The starting design is a 118-residue nanobody set against an HTH domain-containing protein from Nocardia, possibly one domain of a larger chain. All structures and binding changes described here come from computer prediction, with no laboratory measurement.

Target: MALTETKAKVLGALAESERRLTVRELSELTELSERVADQDAAELERSGLAQGNGRGYRITGAGRALASKPVYREYGR

Starting nanobody: QVQLQESGGGLVQAGGSLRLSCAGSGRFSSNIAMAWFRQAPGKEREFVSSIGRYLGRTVYRDSVKGRFTIARDNAANAVYLQMNSLKPEDTAVYYCAARDIFSGVDYWGQGTQVTVSS

Residues are numbered sequentially along each chain, without an antibody numbering scheme. The nanobody leans mainly on CDR2, where the backbone of residues 53 to 56 hydrogen-bonds to target E16. Its Y54 lies across target K9, G12, A13, E16, L29 and T30. Nearby, its N31 rests on target K9, F102 on target T4, E5 and A8, and framework F47 on target Y75. Every substitution is made in the nanobody, on the best design so far, called the working design.

## Trial 1: Y54F+F102V

Grafting Y54F+F102V onto the starting design improves its predicted grip. In CDR2, F54 sheds a hydroxyl but keeps most of the tyrosine's contacts. In CDR3, the smaller V102 moves to target L3. The nanobody shifts, bringing its I32 against target G12 and A67 and its S29 into a hydrogen bond with target E5. Either substitution could be responsible, and both are carried forward.

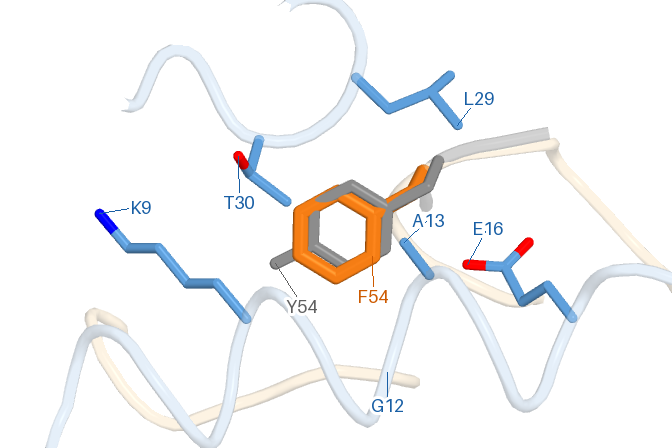
Y54F beside target K9, G12, A13, E16, L29 and T30, with the old side chain gray, the new one orange and target residues blue. Dashes in these pictures mark polar contacts in a single prediction; some don't hold up in repeat predictions, and the text doesn't count them.

## Trial 2: I101N+V102M

Judged against the working design, I101N+V102M confers greatly diminished predicted binding. These CDR3 positions had covered target L3 and A8. Now polar N101 only grazes the target, M102 lies against target E5, and the nanobody's S29 and I32 lose their contacts as it shifts. Giving up a nonpolar patch is a plausible cause.

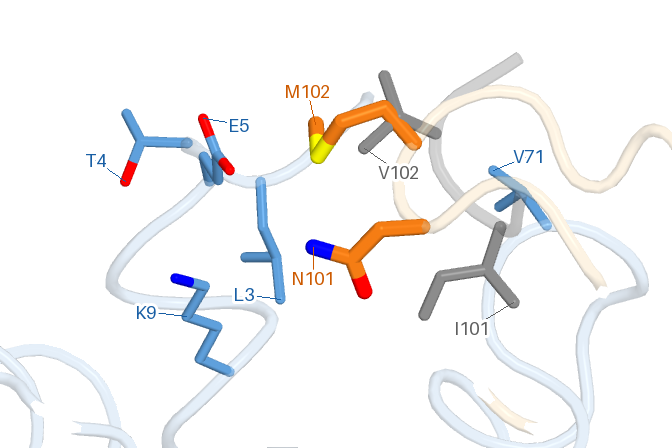
I101N+V102M near target L3, E5, K9 and V71, with the old binder laid onto the new pose.

## Trial 3: I32N

With I32N, modelled binding comes out weaker than for the working design. The CDR1 isoleucine had covered target G12 and A67, whereas asparagine finds no lasting partner and the pose moves. Such small residues probably leave room for a hydrophobic side chain while offering little to an amide.

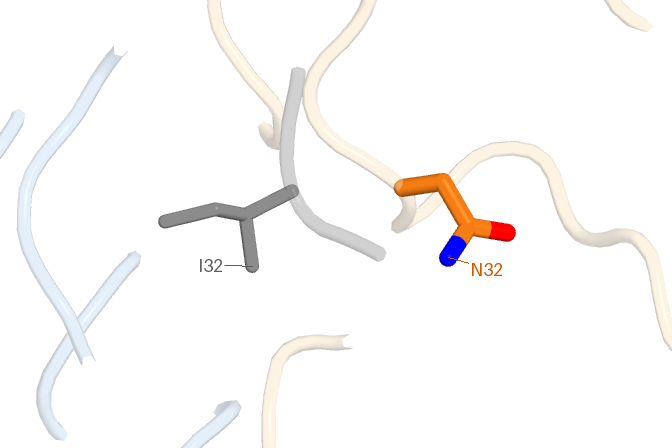
I32N with the old binder laid onto the new pose and no target residue close enough to draw.

## Trial 4: V59M+V102T

Adding V59M+V102T greatly loosens the predicted grip. In CDR2, M59 reaches target G76, but the more polar T102 leaves target L3 for E5, and the nanobody's I32 loses its seat. The resemblance to trial 2 casts suspicion on position 102, though neither trial isolates it.

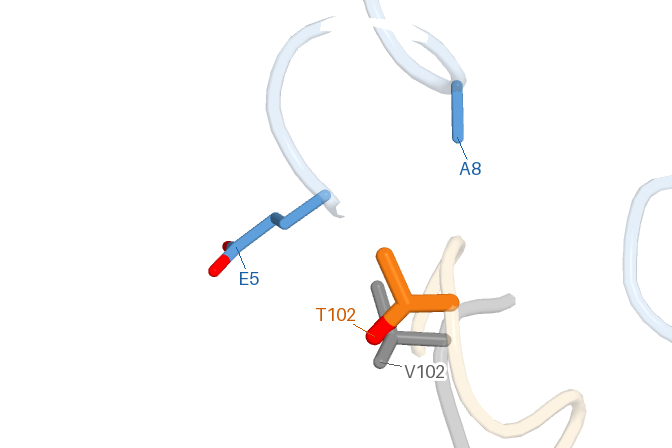
V102T near target E5 and A8, with the old binder laid onto the new pose.

## Trial 5: I32V+I101V

Against the working design, I32V+I101V gives much poorer predicted binding. Each isoleucine loses one carbon, one from against target G12 and A67, the other from against target L3 and A8. No reliable pose emerges, so the idea that valine falls short of these surfaces remains an inference.

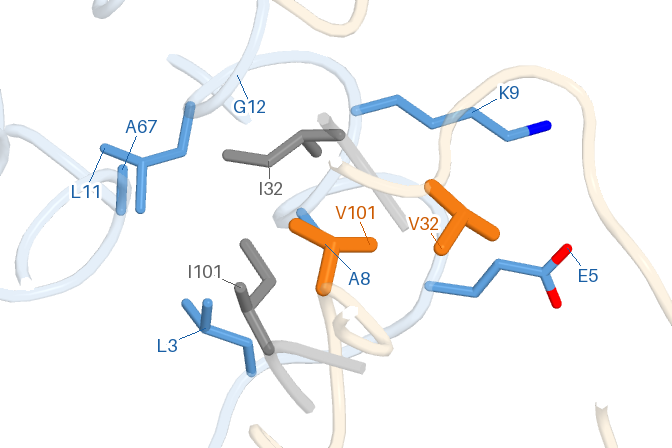
I32V+I101V laid onto the earlier pose, near target L3, A8, G12 and A67.

## Trial 6: L55G+R99K

With L55G+R99K, computed binding comes out far weaker. Glycine removes a CDR2 side chain that lay on target E16, S17 and L29, and lysine replaces a CDR3 arginine on target P70. Lost packing and a floppier CDR2 could explain this, but the variant has no dependable pose to inspect.

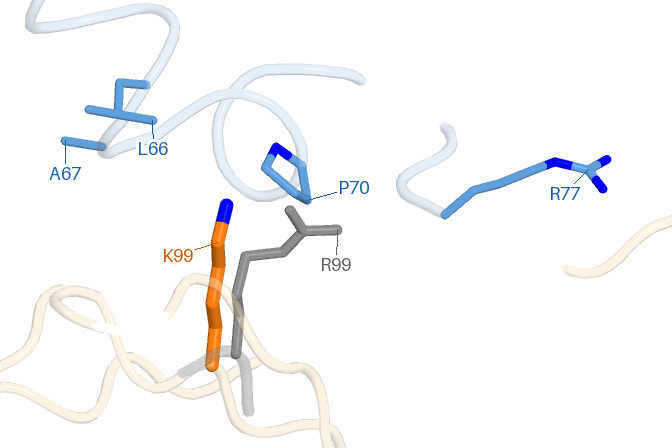
R99K laid onto the earlier pose, near target L66, A67, P70 and R77.

## Trial 7: F54I

Grafting F54I onto the working design sharply loosens its predicted grip, and the placement becomes uncertain. The ring had spanned target K9, G12, A13, L29 and T30. Isoleucine is also hydrophobic, but branched and less broad, which suggests that shape matters here.

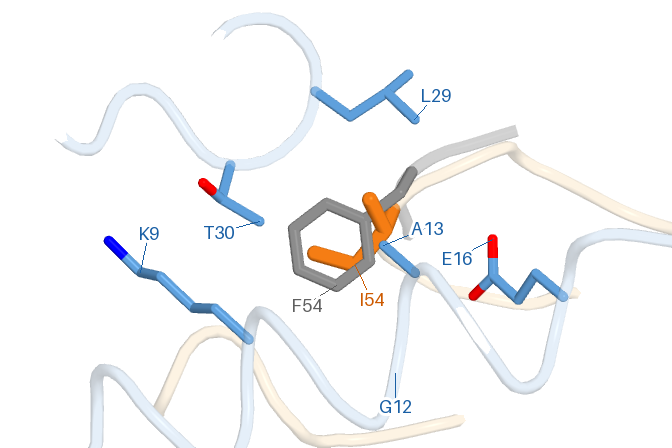
F54I among target K9, G12, A13, E16, L29 and T30.

## Trial 8: V59W

Judged against the working design, V59W confers improved predicted binding. Valine scarcely reached target Y72, and tryptophan only brushes target E16, Y72 and Y75. However, the nanobody's R57 gains packing and a salt bridge with target E18, so the benefit may be partly indirect. W59 joins the working design.

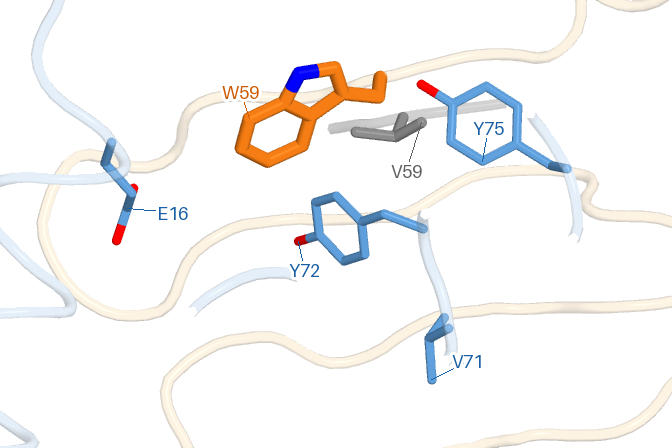
V59W beside target E16, V71, Y72 and Y75.

## Trial 9: L55M

With L55M, predicted binding is about equal to the working design's. Methionine keeps the backbone hydrogen bond to target E16 and the packing on target E16, S17 and L29. A similarly sized nonpolar side chain apparently serves as well, and L55 stays.

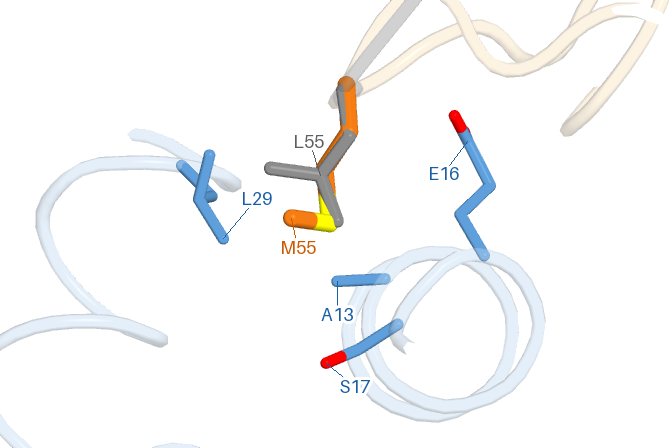
L55M beside target A13, E16, S17 and L29.

## Trial 10: L55K+R99Y

Introducing L55K+R99Y greatly loosens the modelled grip. Lysine brings a charge to where leucine met target L29, while tyrosine replaces an arginine now hydrogen-bonded to the backbone of target K69. With no trustworthy pose, the two effects cannot be separated.

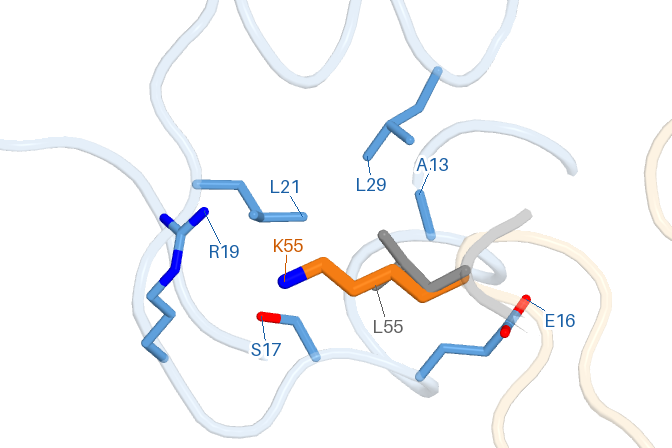
L55K laid onto the earlier pose, near target E16, S17, R19 and L29.

## Trial 11: N31V+R99G

Compared with the working design, N31V+R99G confers improved predicted binding. In CDR1, N31 had no stable contact, and valine just grazes target Y72. G99 trades the arginine's contacts with target K69 and P70 for a backbone hydrogen bond to Y72, while the nanobody's W59 settles on target G76. Removing a long side chain may allow a closer approach, though the credit belongs to the pair. Both are kept.

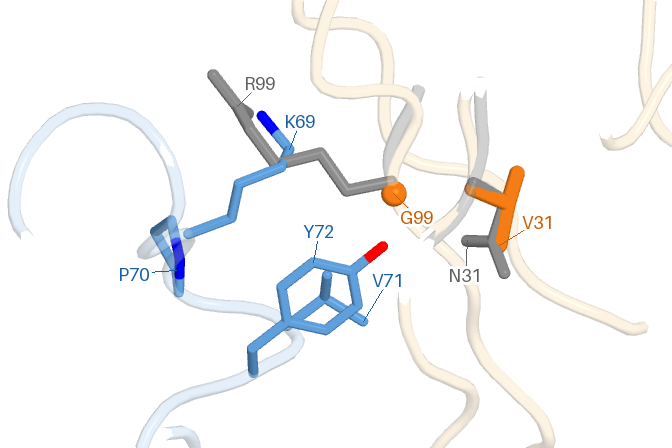
N31V+R99G near target K69, P70, V71 and Y72.

## Trial 12: D100G

With D100G, predicted binding comes out far weaker. The aspartate had no persistent target contact, yet replacing it shifts the nanobody and pulls its I32 off target G12 and A67. Direct contacts do not explain this; D100 may help hold CDR3 in shape.

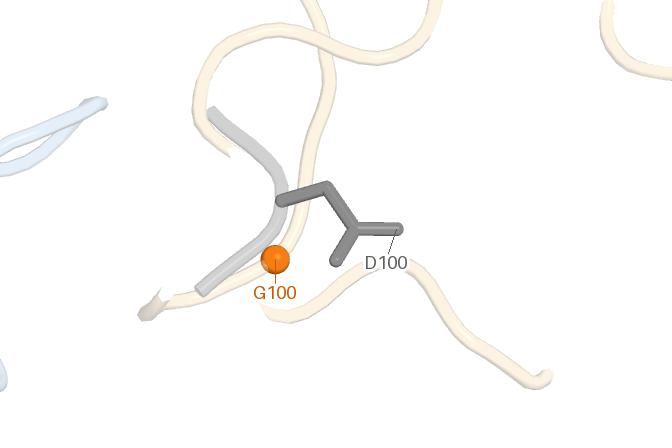
D100G, with no target residue close enough to draw.

## Trial 13: A33Y+G104W

Grafting A33Y+G104W onto the working design loosens its predicted grip. In CDR3, W104 finds target L66 and K69. In CDR1, Y33 still touches target Y72 but loses Y75, and the backbone hydrogen bonds from nanobody positions 33 and 99 to Y72 both disappear. The extra bulk may spoil a close fit.

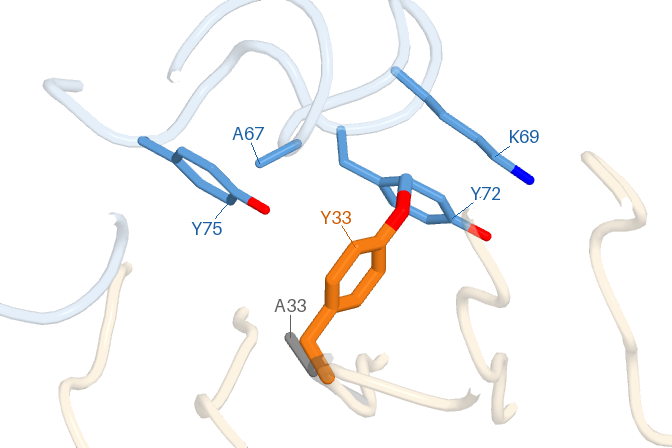
A33Y near target A67, K69, Y72 and Y75.

## Trial 14: R57K+V105Y

Against the working design, R57K+V105Y confers much diminished computed binding. K57 keeps the salt bridge to target E18 but loses packing there, along with a hydrogen bond to the backbone of target E16. CDR3's Y105 gains contact with target V71. Arginine's broader, multi-donor tip may matter, although the tyrosine could also be at fault.

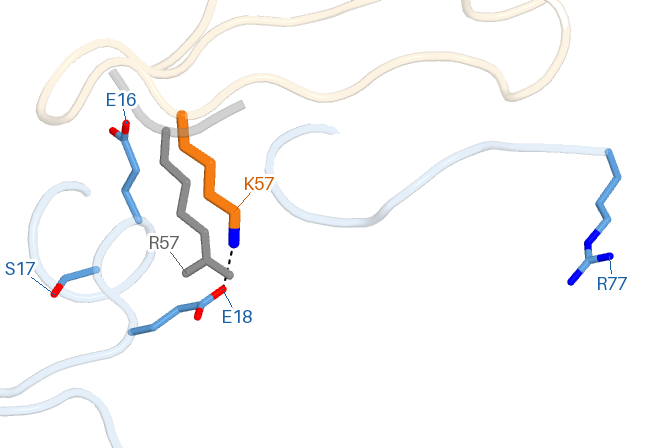
R57K beside target E16, S17, E18 and R77.

## Trial 15: R27K+A35T

With R27K+A35T, both in CDR1, predicted binding is about level with the working design. Lysine preserves the salt bridge to target E5, and threonine only skims target Y72. Either positive residue seems adequate at position 27, and neither substitution is kept.

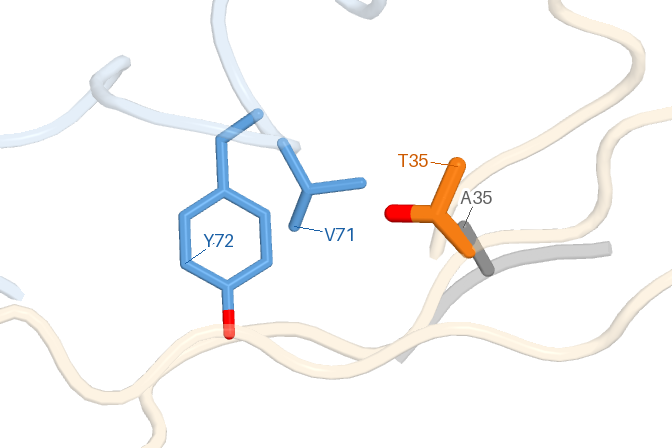
A35T near target V71 and Y72.

## Trial 16: R27S+F54L

Adding R27S+F54L loosens the predicted grip. Serine gives up the salt bridge to target E5, and leucine keeps target G12, A13 and T30 but no longer reaches K9 or L29. Both losses could contribute, and the second agrees with trial 7 in favoring a ring.

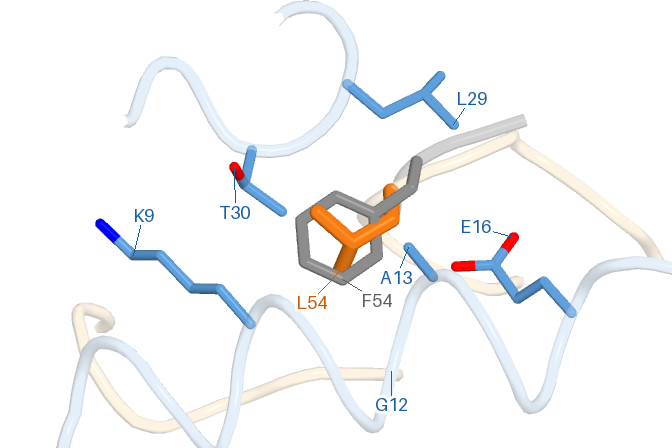
F54L among target K9, G12, A13, E16, L29 and T30.

## Trial 17: S29E

Judged against the working design, S29E confers essentially no change in predicted binding. This CDR1 position loses its hydrogen bond to target E5 and sets a like charge beside it, but gains packing on target K9, whose positive charge may compensate. S29 stays.

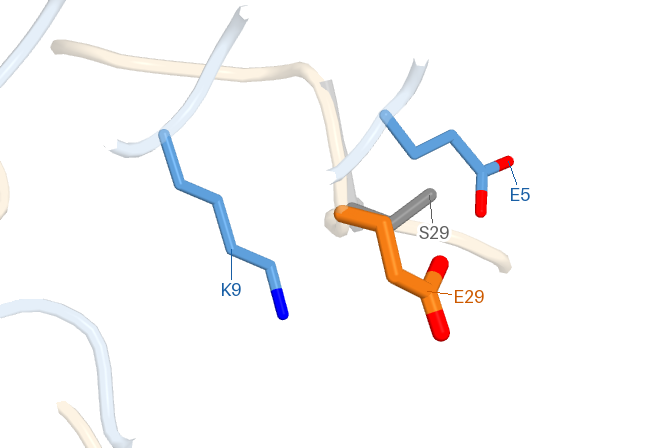
S29E beside target E5 and K9.

## What the target wants

The best design, from trial 11, carries N31V+Y54F+V59W+R99G+F102V. It has a confidently modelled interface and is predicted to bind far better than the start.

Final nanobody: QVQLQESGGGLVQAGGSLRLSCAGSGRFSSVIAMAWFRQAPGKEREFVSSIGRFLGRTWYRDSVKGRFTIARDNAANAVYLQMNSLKPEDTAVYYCAAGDIVSGVDYWGQGTQVTVSS

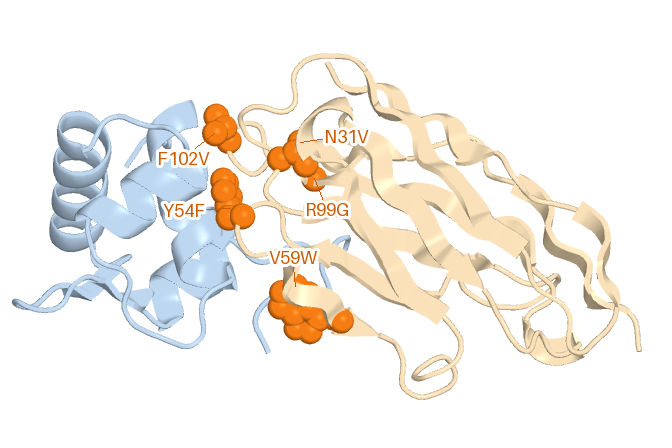
The final complex, with the target pale blue, the binder pale orange and side chains that differ from the start as orange spheres.

The predictions favor a CDR2 whose backbone clasps target E16, with an aromatic ring at 54 over target G12, A13 and L29, and leucine or methionine at 55. They also favor tryptophan at 59 near target Y75 and G76, with R57 paired to target E18.

Elsewhere, the preferred design has I32 on target G12 and A67, I101 and V102 on target L3, and a positive residue at 27 facing target E5. Small residues at 33 and 99 appear to let the backbone reach target Y72, though the evidence at 27, 33, 57, 99, 101 and 102 comes from paired substitutions.

The predictions argue against polar or shortened side chains on the nonpolar patches, aliphatic replacements at 54, and crowding around target Y72. They also warn against glycine at 100, since a residue can matter without touching the target.